Student: The target is bacterial translation initiation factor IF-1: MAKEAKIRVEGKVLKVNHDVYEVELPNKAIIMAHVSGQMRMNVIRILPGDTVVVEMSPYDLKRGRITYRK

The starting nanobody, numbered sequentially along its chain, is: EVQLLESGGGEVQPGGSLRLSCAASGFTFSNYWMSWYRQAPGKQREWVSVILDDGETQYAESVKGRFTISRDNAKNTLYLQMSSLRAEDTAVYYCAKMGLGGGNRQVTPPPYWGQGTLVTVKP

Tutor: Every structure and binding outcome we discuss is a computed prediction, not a measurement.

Student: What's the verdict on Q106M in the binder?

Tutor: Neutral, with predicted binding about the same. Q106, in CDR3, only grazes the target's I30, and methionine does likewise. A more hydrophobic side chain seems to gain little with so little to lie against. The starting sequence remains our working design.

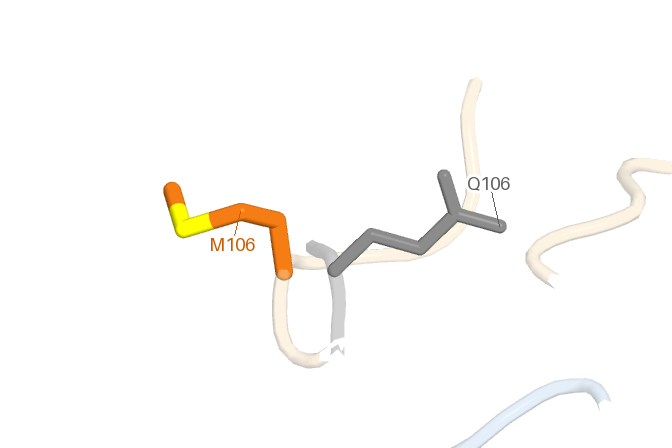
Q106M, with the old side chain gray and the new one orange; target residues, blue in close-ups, are too distant to be drawn here. Each close-up shows one of several predicted models, with close polar atoms joined by dashes; the text goes by what most predictions agree on, which may be fewer bonds.

Student: My colleague thinks V50L binds more poorly than the working design. Is that so, or not?

Tutor: Yes, predicted binding is weaker. V50, in the binder's CDR2, rests against I7 on a target strand. With leucine the complex has no reliable arrangement, so its contacts can't be read. Leucine is also hydrophobic but longer, which suggests that space here is limited. We keep valine.

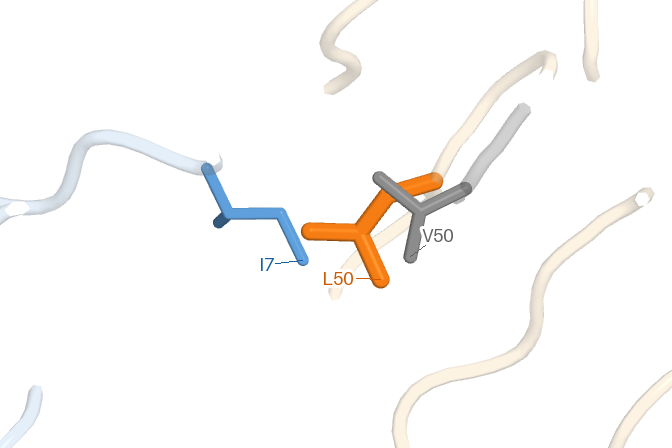
V50L beside the target's I7.

Student: Tell me whether G103D affects binding.

Tutor: It doesn't appear to in the predictions. G103, in CDR3, brushes the target's N27, K28 and A29, while aspartate makes no lasting contact. Its negative charge finds no partner, even in the target's K28, and the mutation isn't kept.

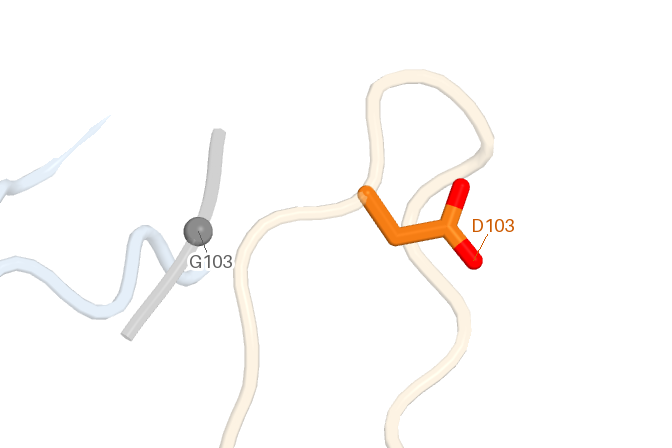
G103D, with the old binder laid onto the new pose and no target residue near enough to draw.

Student: If we introduce G103L, should we expect the binder to improve?

Tutor: No, expect no meaningful change. Like aspartate, leucine gives up glycine's faint contacts and makes no steady ones of its own. In this design, neither charge nor hydrophobic bulk seems useful there, so glycine stays.

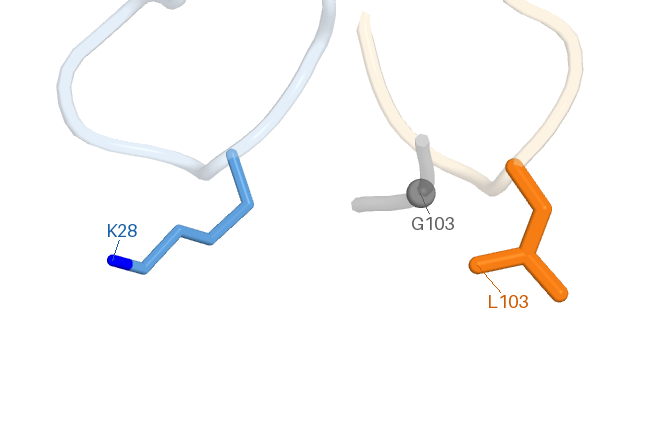
G103L beside the target's K28.

Student: Suppose we introduce Q58V. What happens to binding?

Tutor: It is predicted to weaken. Q58, in the binder's CDR2, lies against the target's I7 and hydrogen-bonds to the backbone of its R8. Valine's short, nonpolar side chain can't form that bond. This is a plausible cause, though the variant's placement is too uncertain to show it. We keep glutamine.

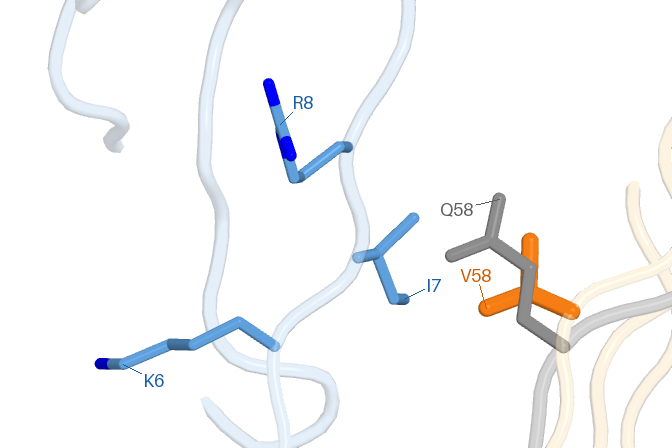
Q58V with the target's K6, I7 and R8.

Student: Does Q58L undermine what the working design does well, or build on it?

Tutor: It undermines it, with far weaker predicted binding and again no dependable placement on the target. Leucine is closer to glutamine in size, but it also lacks the amide that bonds to the target's R8 backbone. Hydrophobic bulk seems a poor substitute, and Q58 stays.

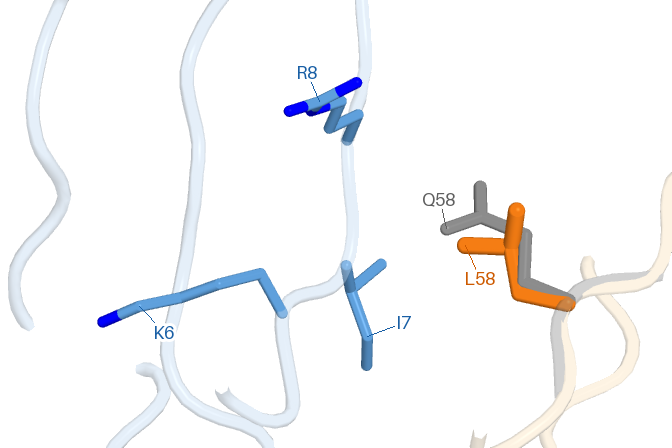
Q58L laid onto the earlier design's pose, with the target's K6, I7 and R8.

Student: What's the verdict on G102R?

Tutor: Favourable: predicted binding improves. This CDR3 position only skims the target's N27, whether it holds glycine or arginine, so the contacts don't explain the gain. Replacing glycine may limit the loop's flexibility, but that is conjecture. G102R joins the working design.

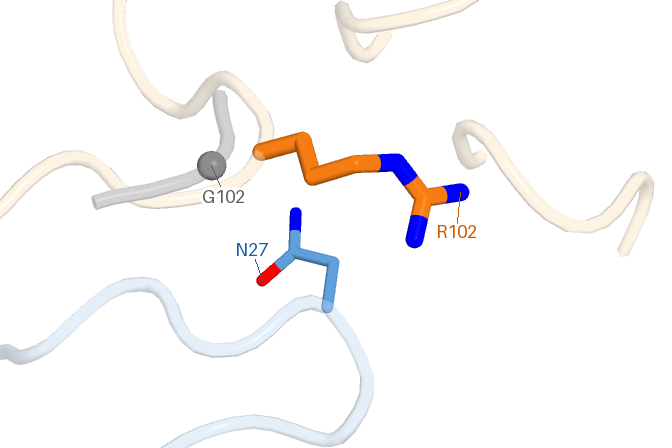
G102R beside the target's N27.

Student: My colleague expects D53Y to bind more poorly than the working design. What's your opinion?

Tutor: The prediction agrees with your colleague. D53, in the binder's CDR2, sits against N27 in a target loop. Tyrosine keeps that contact, adds packing against the target's P26 and hydrogen-bonds to its backbone. Extra contacts evidently needn't mean a better design; perhaps a small, negatively charged group suits this spot more than a large ring. We keep aspartate.

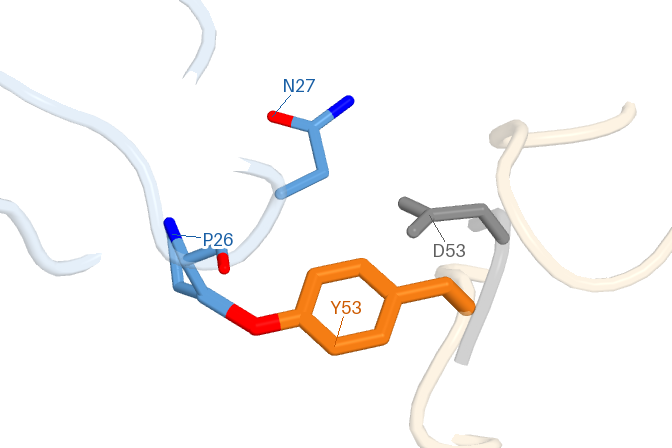
D53Y with the target's P26 and N27.

Student: Tell me whether N104T affects binding.

Tutor: It seems to: modelled binding improves. Before and after, this CDR3 residue makes a backbone-to-backbone hydrogen bond with I30 on a target strand. Elsewhere, the binder's V107 gains packing against the target's L61. Threonine branches at its beta carbon and favors an extended backbone, so it may help the loop settle along that strand. N104T is carried forward.

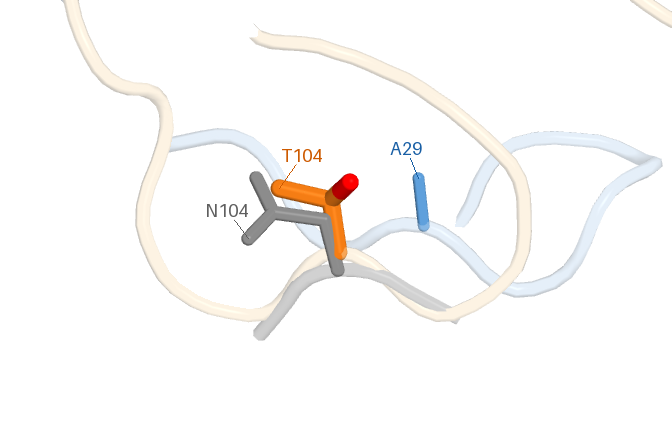
N104T beside the target's A29.

Student: If we introduce D53T, should we expect an improvement?

Tutor: No, expect a decline. In the current working design, D53 both touches the target's N27 and hydrogen-bonds to it. Threonine retains only the packing. The binder's G103 also loses a backbone hydrogen bond with N27, while its L100 gains one, an exchange that apparently doesn't make up the loss. D53 stays.

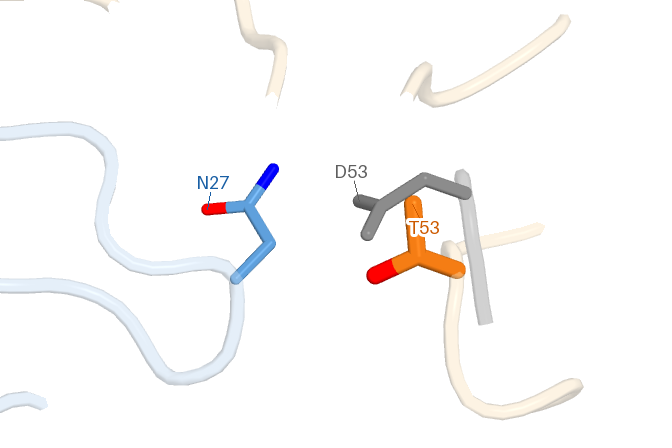
D53T beside the target's N27.

Student: Suppose G103I goes into the binder. What happens?

Tutor: Predicted binding weakens greatly. Glycine's backbone bond with the target's N27 disappears, and isoleucine finds no stable contact. The binder's T104 also loses its bond to target I30, and its V107 comes away from target L61. The earlier substitutions here are tolerated in a design where G103 only brushes the target. Now that its backbone is engaged, a bulky, branched residue may distort the loop. We keep glycine.

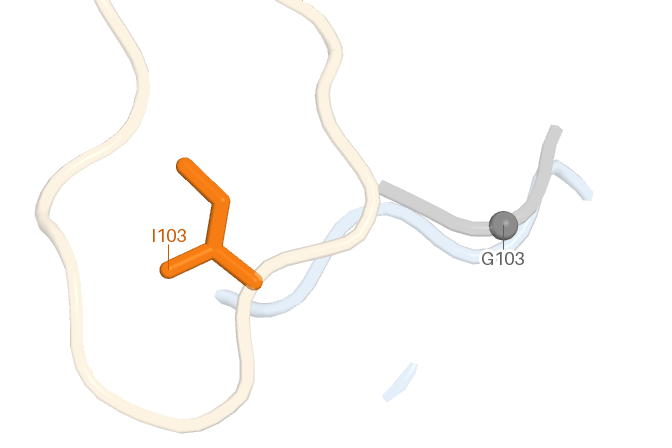
G103I, with the old binder laid onto the new pose and no target residue near enough to draw.

Student: Does D53L undermine the working design's strengths, or add to them?

Tutor: It undermines them, with weaker computed binding. Leucine resembles aspartate in shape and still lies against the target's N27, but its side chain can't hydrogen-bond. The binder's L100 gains contact with target L61, yet that isn't enough. Shape alone seems insufficient at position 53, so the mutation is dropped.

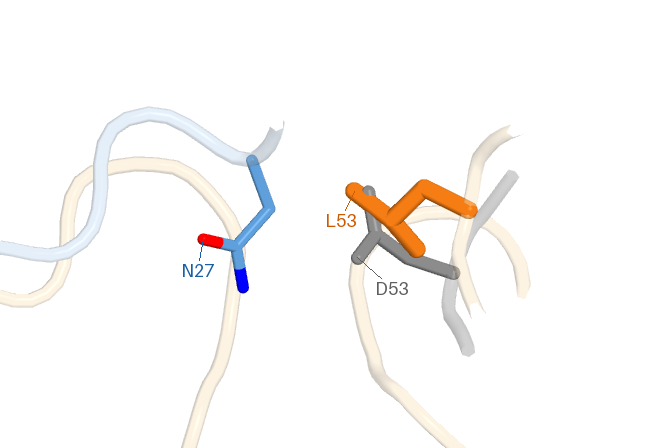
D53L beside the target's N27.

Student: What's the verdict on Q58V, now that the working design carries G102R and N104T?

Tutor: Unfavourable, with much weaker predicted binding. Glutamine's packing against target I7 and its bond to the target's R8 backbone both vanish, leaving valine just grazing the neighbouring K6. The CDR3 mutations apparently don't relieve the need for reach and polarity here. Q58 stays.

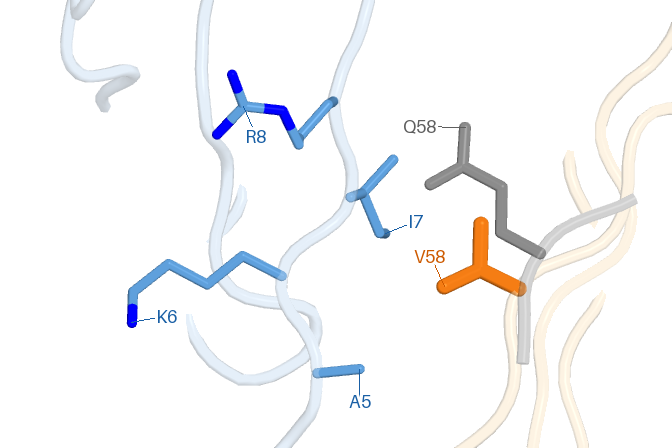
Q58V with the target's A5, K6, I7 and R8.

Student: My colleague thinks P110H binds more poorly than the working design. Is that so, or not?

Tutor: No, it is predicted to bind more strongly. P110, in CDR3, has no persistent target contact, whereas histidine hydrogen-bonds to the backbone of the target's Y59. The binder's P109 also gains a backbone-to-backbone bond with target L61, although its V107 loses contact with target K62. Histidine supplies a polar ring, and removing proline's constraint may let the neighbouring backbone meet this target loop. P110H joins the working design.

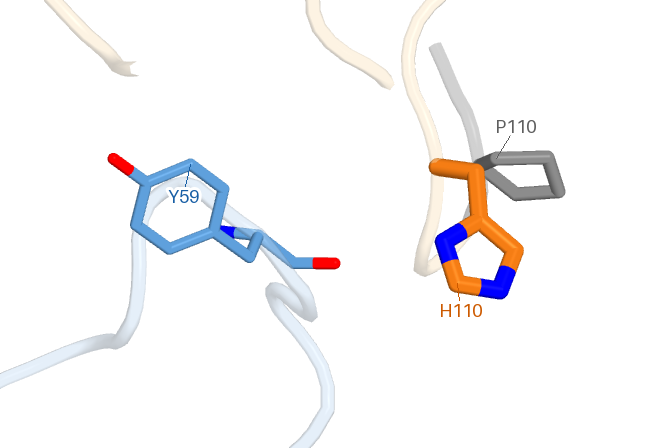
P110H beside the target's Y59.

Student: Tell me whether L100I affects binding.

Tutor: Not appreciably, according to the prediction. L100, in CDR3, nestles against the target's L25, A29 and M56. Isoleucine keeps A29 but trades the others for the target's L61. These equally sized side chains seem to use the hydrophobic surface differently but about equally well. We keep leucine.

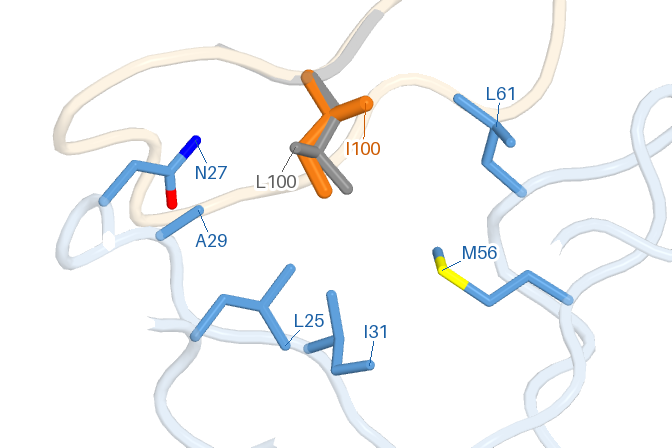
L100I with the target's L25, N27, A29, I31, M56 and L61.

Student: If we introduce Q58W, should we expect the binder to improve?

Tutor: No, expect weaker binding. Tryptophan lies against the target's I7 and R8 but lacks glutamine's bond to the R8 backbone. Other contacts go too: binder W33 with target L25, binder Y37 with target Y59, and binder P109's backbone bond with target L61. The large ring may shift the whole binder. Glutamine stays.

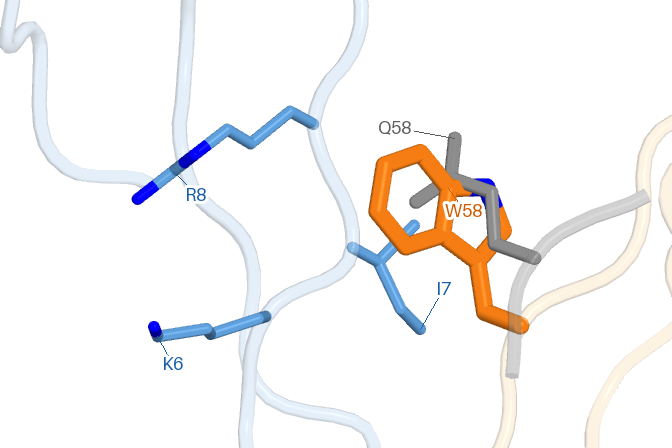
Q58W with the target's K6, I7 and R8.

Student: Suppose we introduce D53S. What becomes of binding?

Tutor: It is predicted to weaken sharply. Serine hardly reaches the target's N27, and both aspartate's hydrogen bond and binder G103's backbone bond to that residue are lost. In CDR3, L100 trades target A29 for L61, R105 gains a salt bridge with target E22, and V107 meets target I31. Those gains apparently can't replace the hold on N27. We keep aspartate.

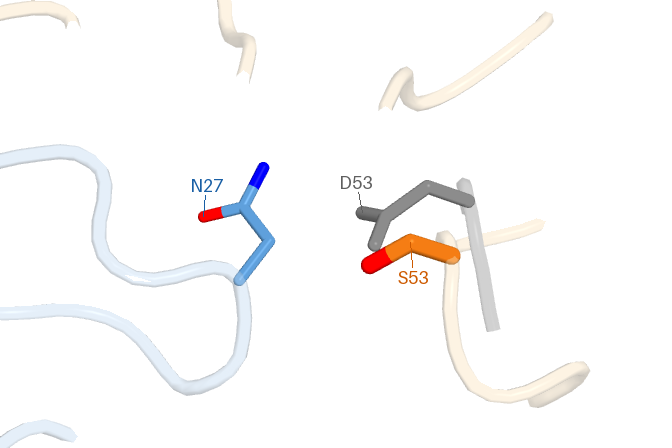
D53S beside the target's N27.

Student: Does W33M undermine what the working design does well, or build on it?

Tutor: It undermines it: modelled binding weakens. W33, in CDR1, spreads across the target's I7, V9, L25 and M56, while methionine reaches only I7. The binder's L100 and V107 pick up target I31, and L100 loses target A29. A slender, flexible chain probably can't cover this patch as a broad ring does, so tryptophan stays.

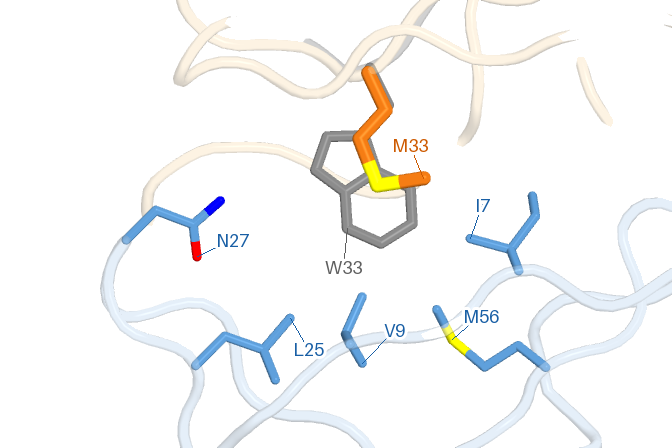
W33M with the target's I7, V9, L25, N27 and M56.

Student: Which design comes out best overall?

Tutor: The one carrying G102R, N104T and P110H. It is predicted to bind far better than the start, with a confidently modelled interface: EVQLLESGGGEVQPGGSLRLSCAASGFTFSNYWMSWYRQAPGKQREWVSVILDDGETQYAESVKGRFTISRDNAKNTLYLQMSSLRAEDTAVYYCAKMGLGRGTRQVTPHPYWGQGTLVTVKP

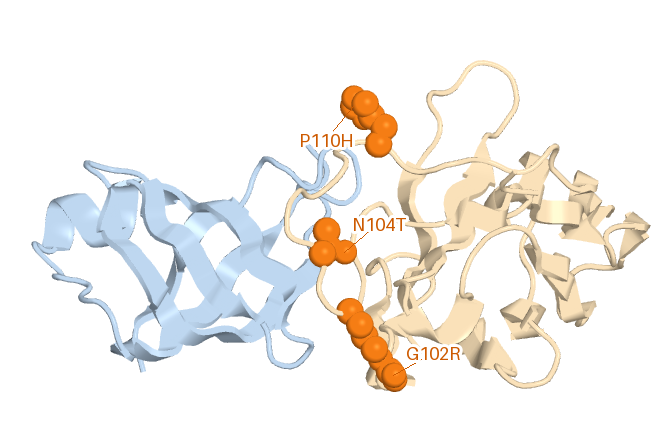
The final complex, with the target pale blue, the binder pale orange and the side chains that differ from the start as orange spheres.

Student: So what does this target want from a binder?

Tutor: The predictions favor broad hydrophobic cover of the target's I7, V9, L25 and M56. On the binder, that means a large aromatic at 33, a compact valine at 50, and leucine or isoleucine at 100. The framework's Y37 and W47 meet the target's P58 and Y59, and the binder's M98 meets target L61, though no mutation here tests them.

They also favor well-placed hydrogen bonds: binder D53 to target N27, binder Q58 to the target's R8 backbone, and binder H110 to the target's Y59 backbone. CDR3 adds its own backbone bonds through G103, T104 and P109, to the target's N27, I30 and L61 respectively. Arginine is preferred over glycine at binder position 102, for reasons the contacts leave open.

The predictions argue against trading the binder's D53 or Q58 for shorter, greasier or bulkier side chains, lengthening V50, slimming W33, or putting a branched residue at 103 once its backbone is engaged. Added packing is not expected to pay when it costs those hydrogen bonds.